Q: What is the target, and where is its site?

A: It is a bacterial acylphosphatase, a small enzyme that hydrolyses acyl phosphates. The site spans an exposed strand edge and a neighbouring helix. Every binding outcome here comes from computation, and none from measurement.

Q: The target sequence is: MDAQSTAEVRAHAFVHGRVQGVGFRNFVLQTARRLGLKGWARNRINGTVEVVAQGPKPAVEALLKALERGPALAYVTQVEVSWETPQPNEQTPFSLRATR

The starting binder, a nanobody, is: QVQLVESGGGSVQAGGSLRLSCVASGDTFSIKIIGWFRQAPGKEREGVAALTSNQILKYYADSVKGRFTVSLDNAKNTVYLQMNSLKPEDTALYYCAANTRSVPISEFLENPDYWGQGTQVTVSA

Folding the sequences together gives this model.
């Protein structure tokens, strides 16, 4: 863990349910941008939405809470989360990545 | 006040499976988060798996993702940890823990309100 980033946390989440084709990734992008978070989101071929978020702990937790509901057309059945070591060179603004 | 009683521990060879159970009693309607921690000899206690009472948000430690599954049976006030593909490094004393405060799951993982007494899991090579 980078000592300069001890206040930052990194969450890696997979969102299950009716979560693709309902604006979920754009919902995540707008929410993460509002919270000042770094990271990315993408659709997975298995039907989940994958989200990686890094930043201050309260902001990451706020994003995780938002994932439980998602945008209005989504129906979230599960959010699986793991914590990872923050990446000190994560400088990219929150972005969307290609489906994998 | 909440009491938590674990069961299901034991000895198993690598590759085997065990299911742990934790029965909650007392003020169970107030439980917001419940889950499992473990402590191996000489190591710090770590969160293994947890879920919110509505069962939407689930946490898994990276070391157990894909092998362990946490679930909750609200009718029985029982949380389960299904442990598959067990490895010797999974050997530890496993504790059930719960919060009655509505807090982020990361705060639960750092400092749960209530603890069980633990059940031993031993995985031999």
């Amino acid at each position: 863990m980078d000592a300069q980033s001890t206040a930052e946390v990194r969450a890696h989440a997979f969102v299950h349910g009716r979560v693709q084709g309902v604006g979920f990734r754009n919902f995540v992008l707008q929410t993460a941008r509002r919270l000042g978070l770094k990271g990315w989101a993408r659709n997975r071929i298995n039907g989940t939405v994958e989200v990686v978020a890094q930043g201050p702990k309260p902001a990451v937790e706020a994003l995780l809470k938002a994932l439980e509901r998602g945008p209005a057309l989504a129906y979230v059945t599960q959010v699986e989360v793991s914590w990872e070591t923050p990446q000190p060179n994560e400088q990219t603004p929150f972005s969307l990545r290609a489906t994998r | 006040q909440v009491q938590l009683v674990e069961s299901g521990g034991g000895s198993v060879q690598a590759g085997g499976s065990l299911r742990l159970s934790c029965v909650a009693s007392g003020d169970t309607f107030s439980i917001k988060i419940i889950g499992w921690f473990r402590q191996a000899p000489g190591k710090e206690r770590e969160g293994v798996a947890a879920l919110t009472s509505n069962q939407i948000l689930k946490y898994y430690a990276d070391s157990v993702k894909g092998r362990f599954t946490v679930s909750l049976d609200n009718a029985k006030n029982t949380v389960y940890l299904q442990m598959n593909s067990l490895k010797p490094e999974d050997t530890a004393l496993y504790y059930c823990a719960a919060n009655t405060r509505s807090v982020p799951i990361s705060e639960f993982l750092e400092n749960p309100d209530y603890w069980g007494q633990g059940t031993q899991v031993t995985v031999s090579a």

Numbering each chain sequentially, without an antibody scheme, how do they meet?

A: The binder's CDR2 and adjoining framework pair backbone to backbone with the target's strand at V79 and V81. CDR3 meets the target's helix at K57 and E61. Each round's substitutions are made in the incumbent, the best binder so far, and judged against it.

Q: Is the effect of Y59W with L109I on affinity positive, negative or null?

A: Strongly negative, by prediction. The binder's Y59 in CDR2 rests on target V81 and W83, while its L109 in CDR3 grazes W83. The variant has no reliable pose. Tryptophan may be too bulky, but either substitution could be responsible.

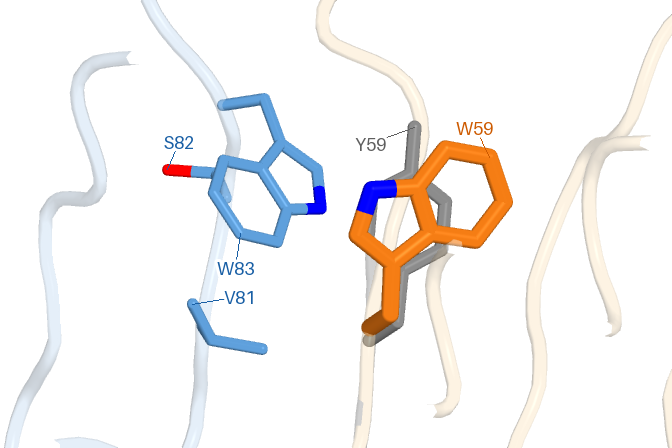
Y59W beside target V81, S82 and W83, with the old side chain gray, the new one orange and target residues blue, as in every close-up. Here and below, any dashes link polar atoms that lie close in one sampled model; some don't hold up in repeat predictions, and the text doesn't count them.

Q: What does S106Q do to target engagement?

A: Probably weakens it. The binder's S106 in CDR3 touches target K57 and hydrogen-bonds to target E61 through backbone and side chain. With glutamine the model cannot place the binder confidently, perhaps because the longer side chain overshoots E61.

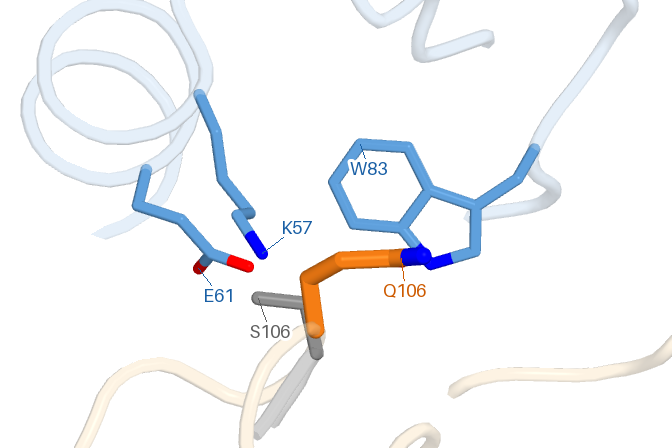
S106Q beside target K57, E61 and W83.

Q: Does Y59P make the binder stick better?

A: No, predicted binding is far worse, and the pose becomes uncertain. Proline removes the aromatic ring lying against target V81 and W83, and its constrained backbone probably distorts the pairing strand.

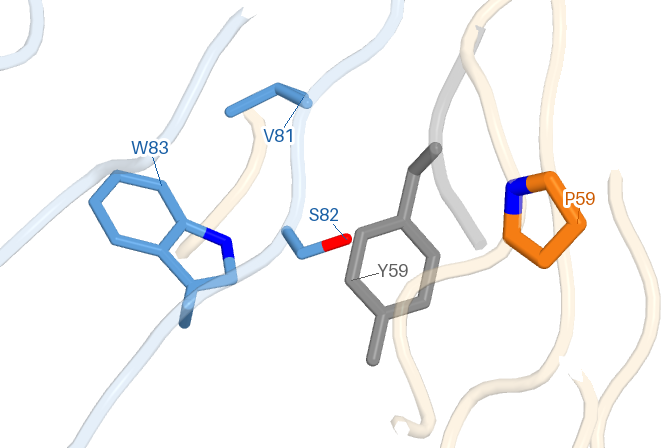
Y59P overlaid on the incumbent's pose, near target V81, S82 and W83.

Q: Would L57W with I105R be a step backward?

A: Yes, a large one in the model. The binder's L57 in CDR2 sits against target V79, and its I105 in CDR3 just brushes target E61. No dependable pose remains. Added bulk or added charge could be the cause.

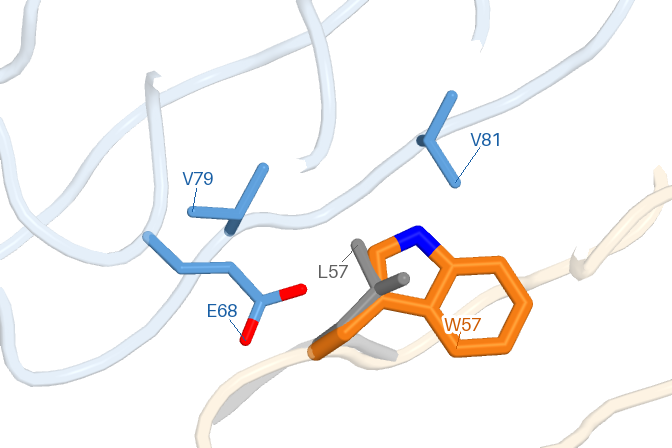
L57W overlaid on the incumbent's pose, near target E68, V79 and V81.

Q: Which way do L57I and K58Q together move affinity?

A: Sharply down, the prediction says. Next to L57, the binder's K58 leans on target Q78, and its backbone pairs with V79 and V81. Both substitutions look mild, yet the pose is unresolved, and the contacts don't say why.

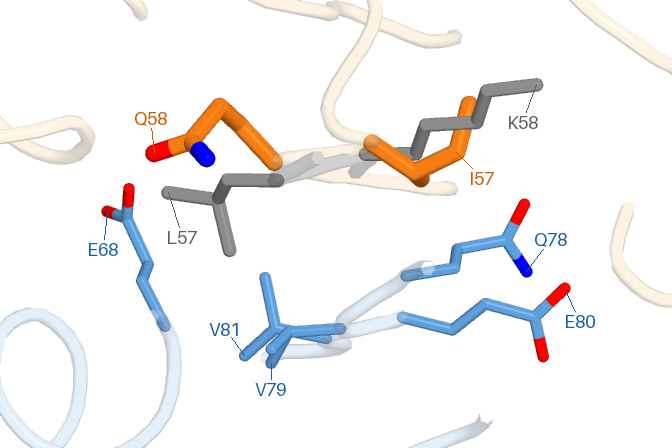
L57I and K58Q overlaid on the incumbent's pose, near target E68 and Q78 through V81.

Q: Predict the consequence of K58E with I105Y.

A: Probably much weaker engagement, with no trustworthy pose. Glutamate reverses the charge near target E80, which might repel it, while tyrosine enlarges a residue that only skims target E61. Their effects cannot be separated.

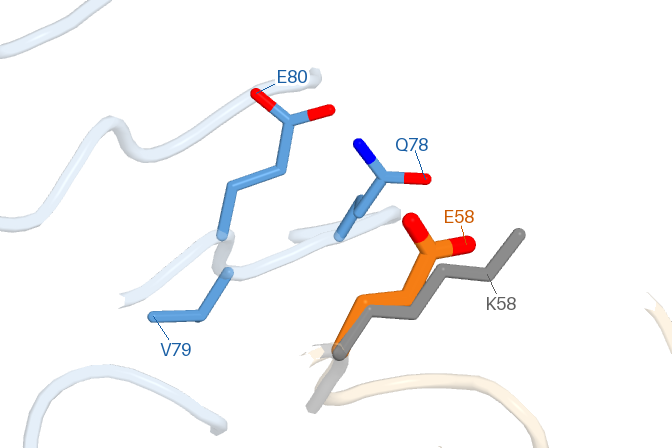
K58E overlaid on the incumbent's pose, near target Q78, V79 and E80.

Q: Does P104A tighten binding?

A: Yes, predicted binding improves, and this becomes the incumbent. Alanine in CDR3 touches target E61 just as proline does. The gains lie elsewhere: the binder's I105 backbone hydrogen-bonds to E61, its N54 hydrogen-bonds to target E68, and its L57 reaches target L64. Removing proline may let the loop settle.

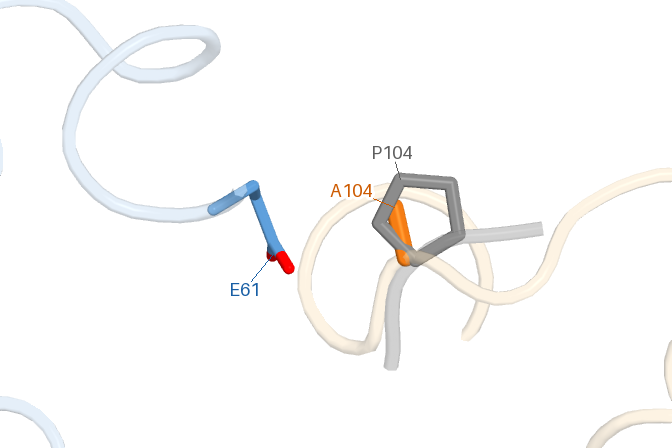
P104A beside target E61.

Q: Would K58V with I105L set the binder back?

A: No, it is a predicted step forward, and both substitutions are kept. V58 preserves the Q78 contact and backbone pairing, and valine generally suits strands. L105 keeps the backbone bond to E61 and adds nonpolar packing on target V81 and W83. Meanwhile, binder L57 leaves L64 and E68, and binder Y59 leaves V81. Neither substitution can be credited alone.

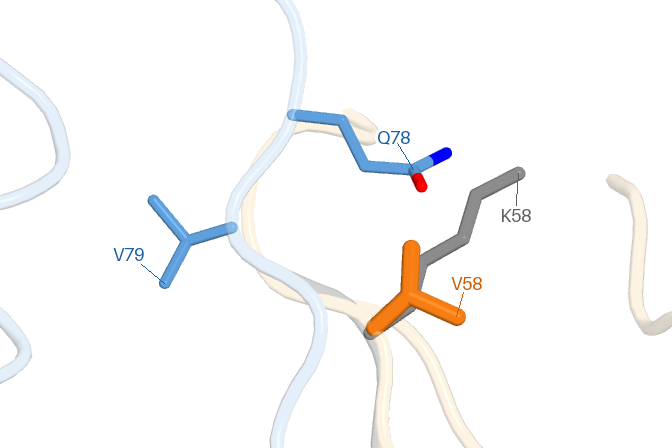
K58V beside target Q78 and V79.

Q: Is the effect of Y59F positive, negative or null?

A: About null, as modelled, so the incumbent keeps tyrosine. Phenylalanine gives up contact with target S82 but still lies against W83, suggesting that the ring matters more than the hydroxyl.

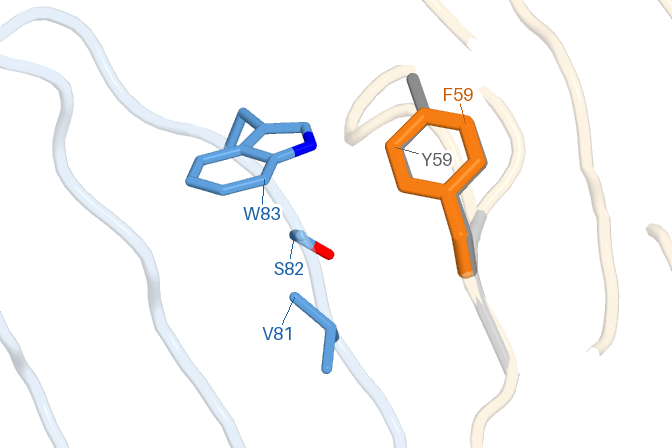
Y59F beside target V81, S82 and W83.

Q: What should we expect from L105P?

A: Probably weaker engagement. Proline touches target E61 but has no backbone NH to donate, and that hydrogen bond disappears along with packing on V81 and W83. The binder also loses N54's bond to E68 and the contacts of Y59 and Y60 with S82.

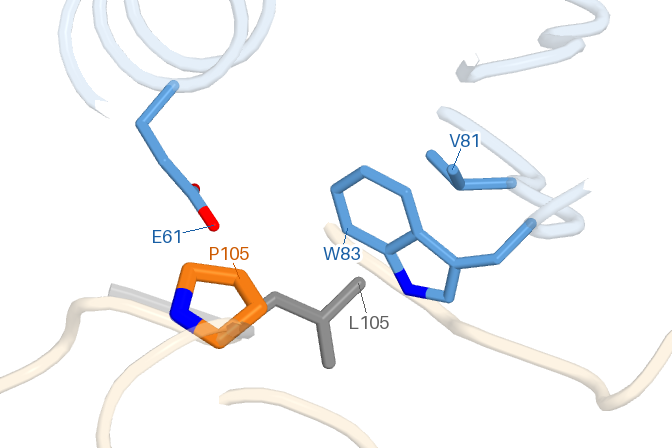
L105P beside target E61, V81 and W83.

Q: Does S106T help the binder stick?

A: Yes, modelled binding improves, making this the incumbent. Threonine retains serine's K57 contact and hydrogen bonds to target E61, and adds packing against E61 and W83. Its methyl group plausibly fills space while the hydroxyl stays in reach, something glutamine cannot offer.

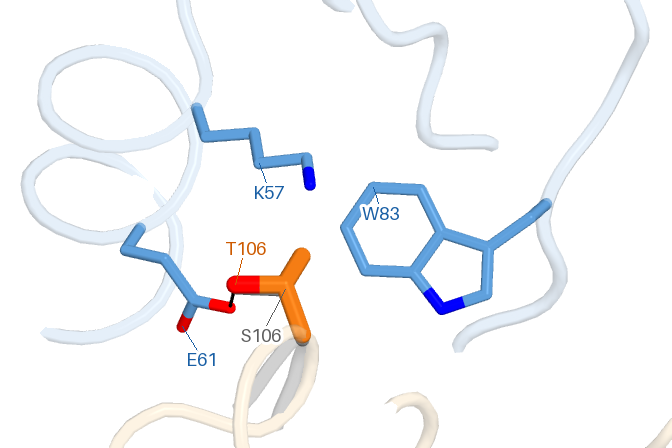
S106T beside target K57, E61 and W83.

Q: Would L105K be a step backward?

A: Yes, predicted binding is far worse. Leucine bonds to target E61 through its backbone and nestles against W83, whereas lysine yields no convincing pose. Despite the nearby glutamate, the side chain seems to face nonpolar surroundings that suit a charge poorly.

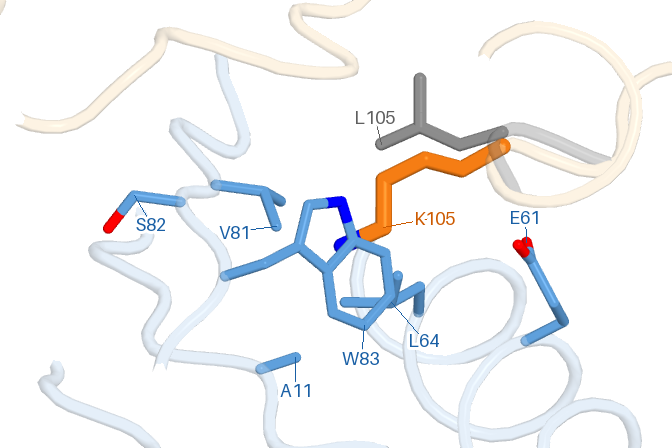
L105K overlaid on the incumbent's pose, near target E61, L64, V81 and W83.

Q: How does I56N affect affinity?

A: Very negatively, in the prediction. The binder's I56 in CDR2 lies against target E68 and Q78. Asparagine keeps E68 and the backbone bond to V79 but loses Q78, and binder N54's bond to E68 goes too. Isoleucine's branched, nonpolar shape may be what holds this end in place.

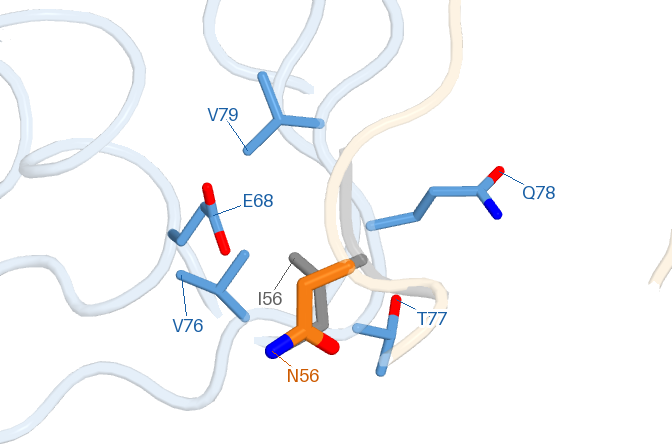
I56N beside target E68, Q78 and V79.

Q: What is the forecast for L105F?

A: Probably weaker engagement. The backbone bond to target E61 survives, but packing on W83 does not. Being hydrophobic is apparently not enough, and the rigid ring may fit less well than leucine.

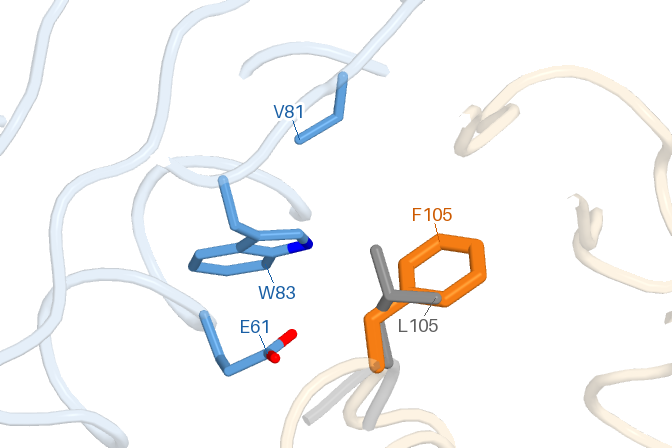
L105F beside target E61, V81 and W83.

Q: Does L57M improve the binder's grip?

A: No, computed binding worsens. Methionine keeps leucine's contacts with target V79 and V81 and extends to L64 and E68. However, binder N54 loses its bond to E68, and binder L105 comes off W83. The extra reach seems to unsettle the rest of the interface.

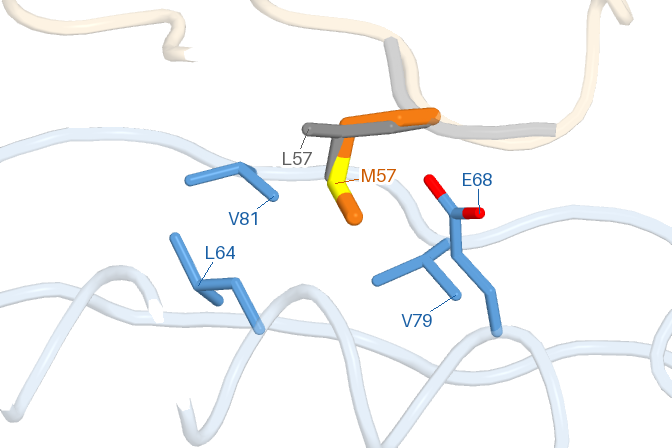
L57M beside target L64, E68, V79 and V81.

Q: Would L57A lose ground?

A: Yes, a great deal, by prediction. Where leucine covers target V79 and V81, alanine only grazes E68 and V79. Binder Y60 loses its E80 contact and backbone pairing with V81, and binder L105 leaves W83. Leucine's packing probably supports the strand pairing.

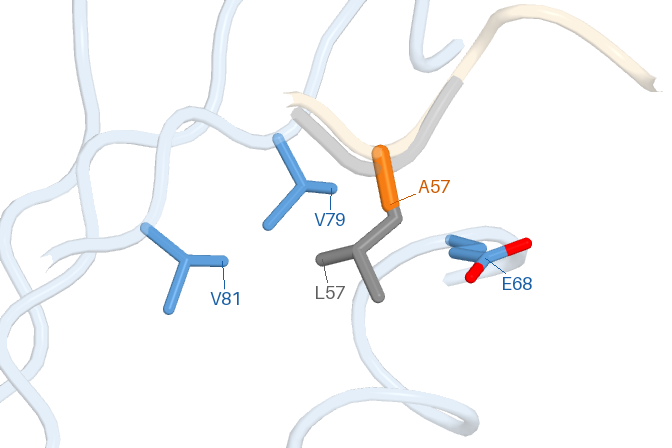
L57A beside target E68, V79 and V81.

Q: Is the effect of I56Y with A104Y positive, negative or null?

A: Strongly negative in the model. Y56 keeps target E68 and the backbone bond to V79 but trades Q78 for T77. Y104 still touches target E61, while binder L105 loses W83. Either ring might be crowding the interface.

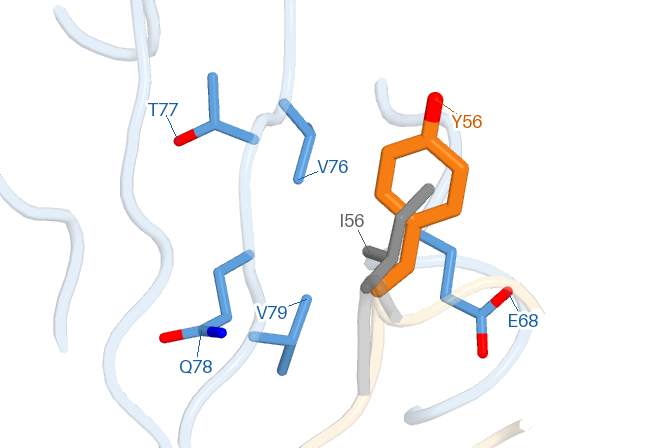
I56Y beside target E68, T77, Q78 and V79.

Q: Which design is best overall?

A: The one carrying K58V, P104A, I105L and S106T. It is predicted to bind far better than the start, with a confidently modelled interface.

Its sequence is: QVQLVESGGGSVQAGGSLRLSCVASGDTFSIKIIGWFRQAPGKEREGVAALTSNQILVYYADSVKGRFTVSLDNAKNTVYLQMNSLKPEDTALYYCAANTRSVALTEFLENPDYWGQGTQVTVSA

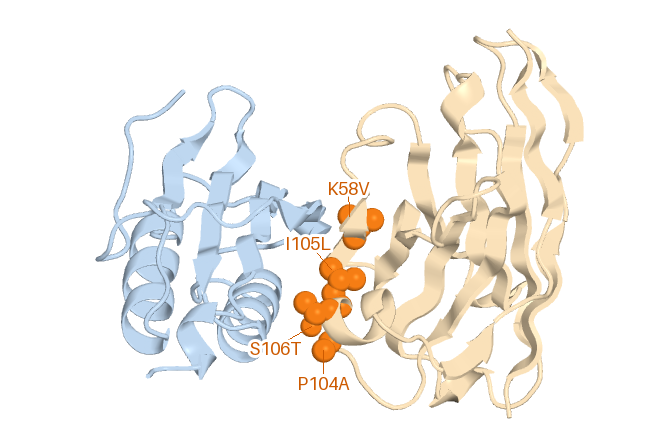
The final complex, with the target pale blue, the binder pale orange and side chains that differ from the start as orange spheres.

Q: What does this target want from a binder?

A: Along the target's strand, the predictions favor backbone pairing from binder positions 56, 58 and 60 to V79 and V81. They favor isoleucine at 56, leucine at 57 and tyrosine or phenylalanine at 59. Valine at 58 is supported only together with leucine at 105.

Along the helix, they favor alanine at binder position 104, leucine at 105 and threonine at 106, gathered around target E61, with the latter two also touching W83. The best model also has binder N54 bonding to target E68, K65 bonding to target S82, and E110 forming a salt bridge with target K57, though no round varies these.

The predictions argue against proline at binder positions 59, 104 and 105, asparagine at 56, alanine or methionine at 57, lysine or phenylalanine at 105, and glutamine at 106. Overall, they favor compact, closely fitting side chains that preserve the hydrogen bonds to the strand edge and E61.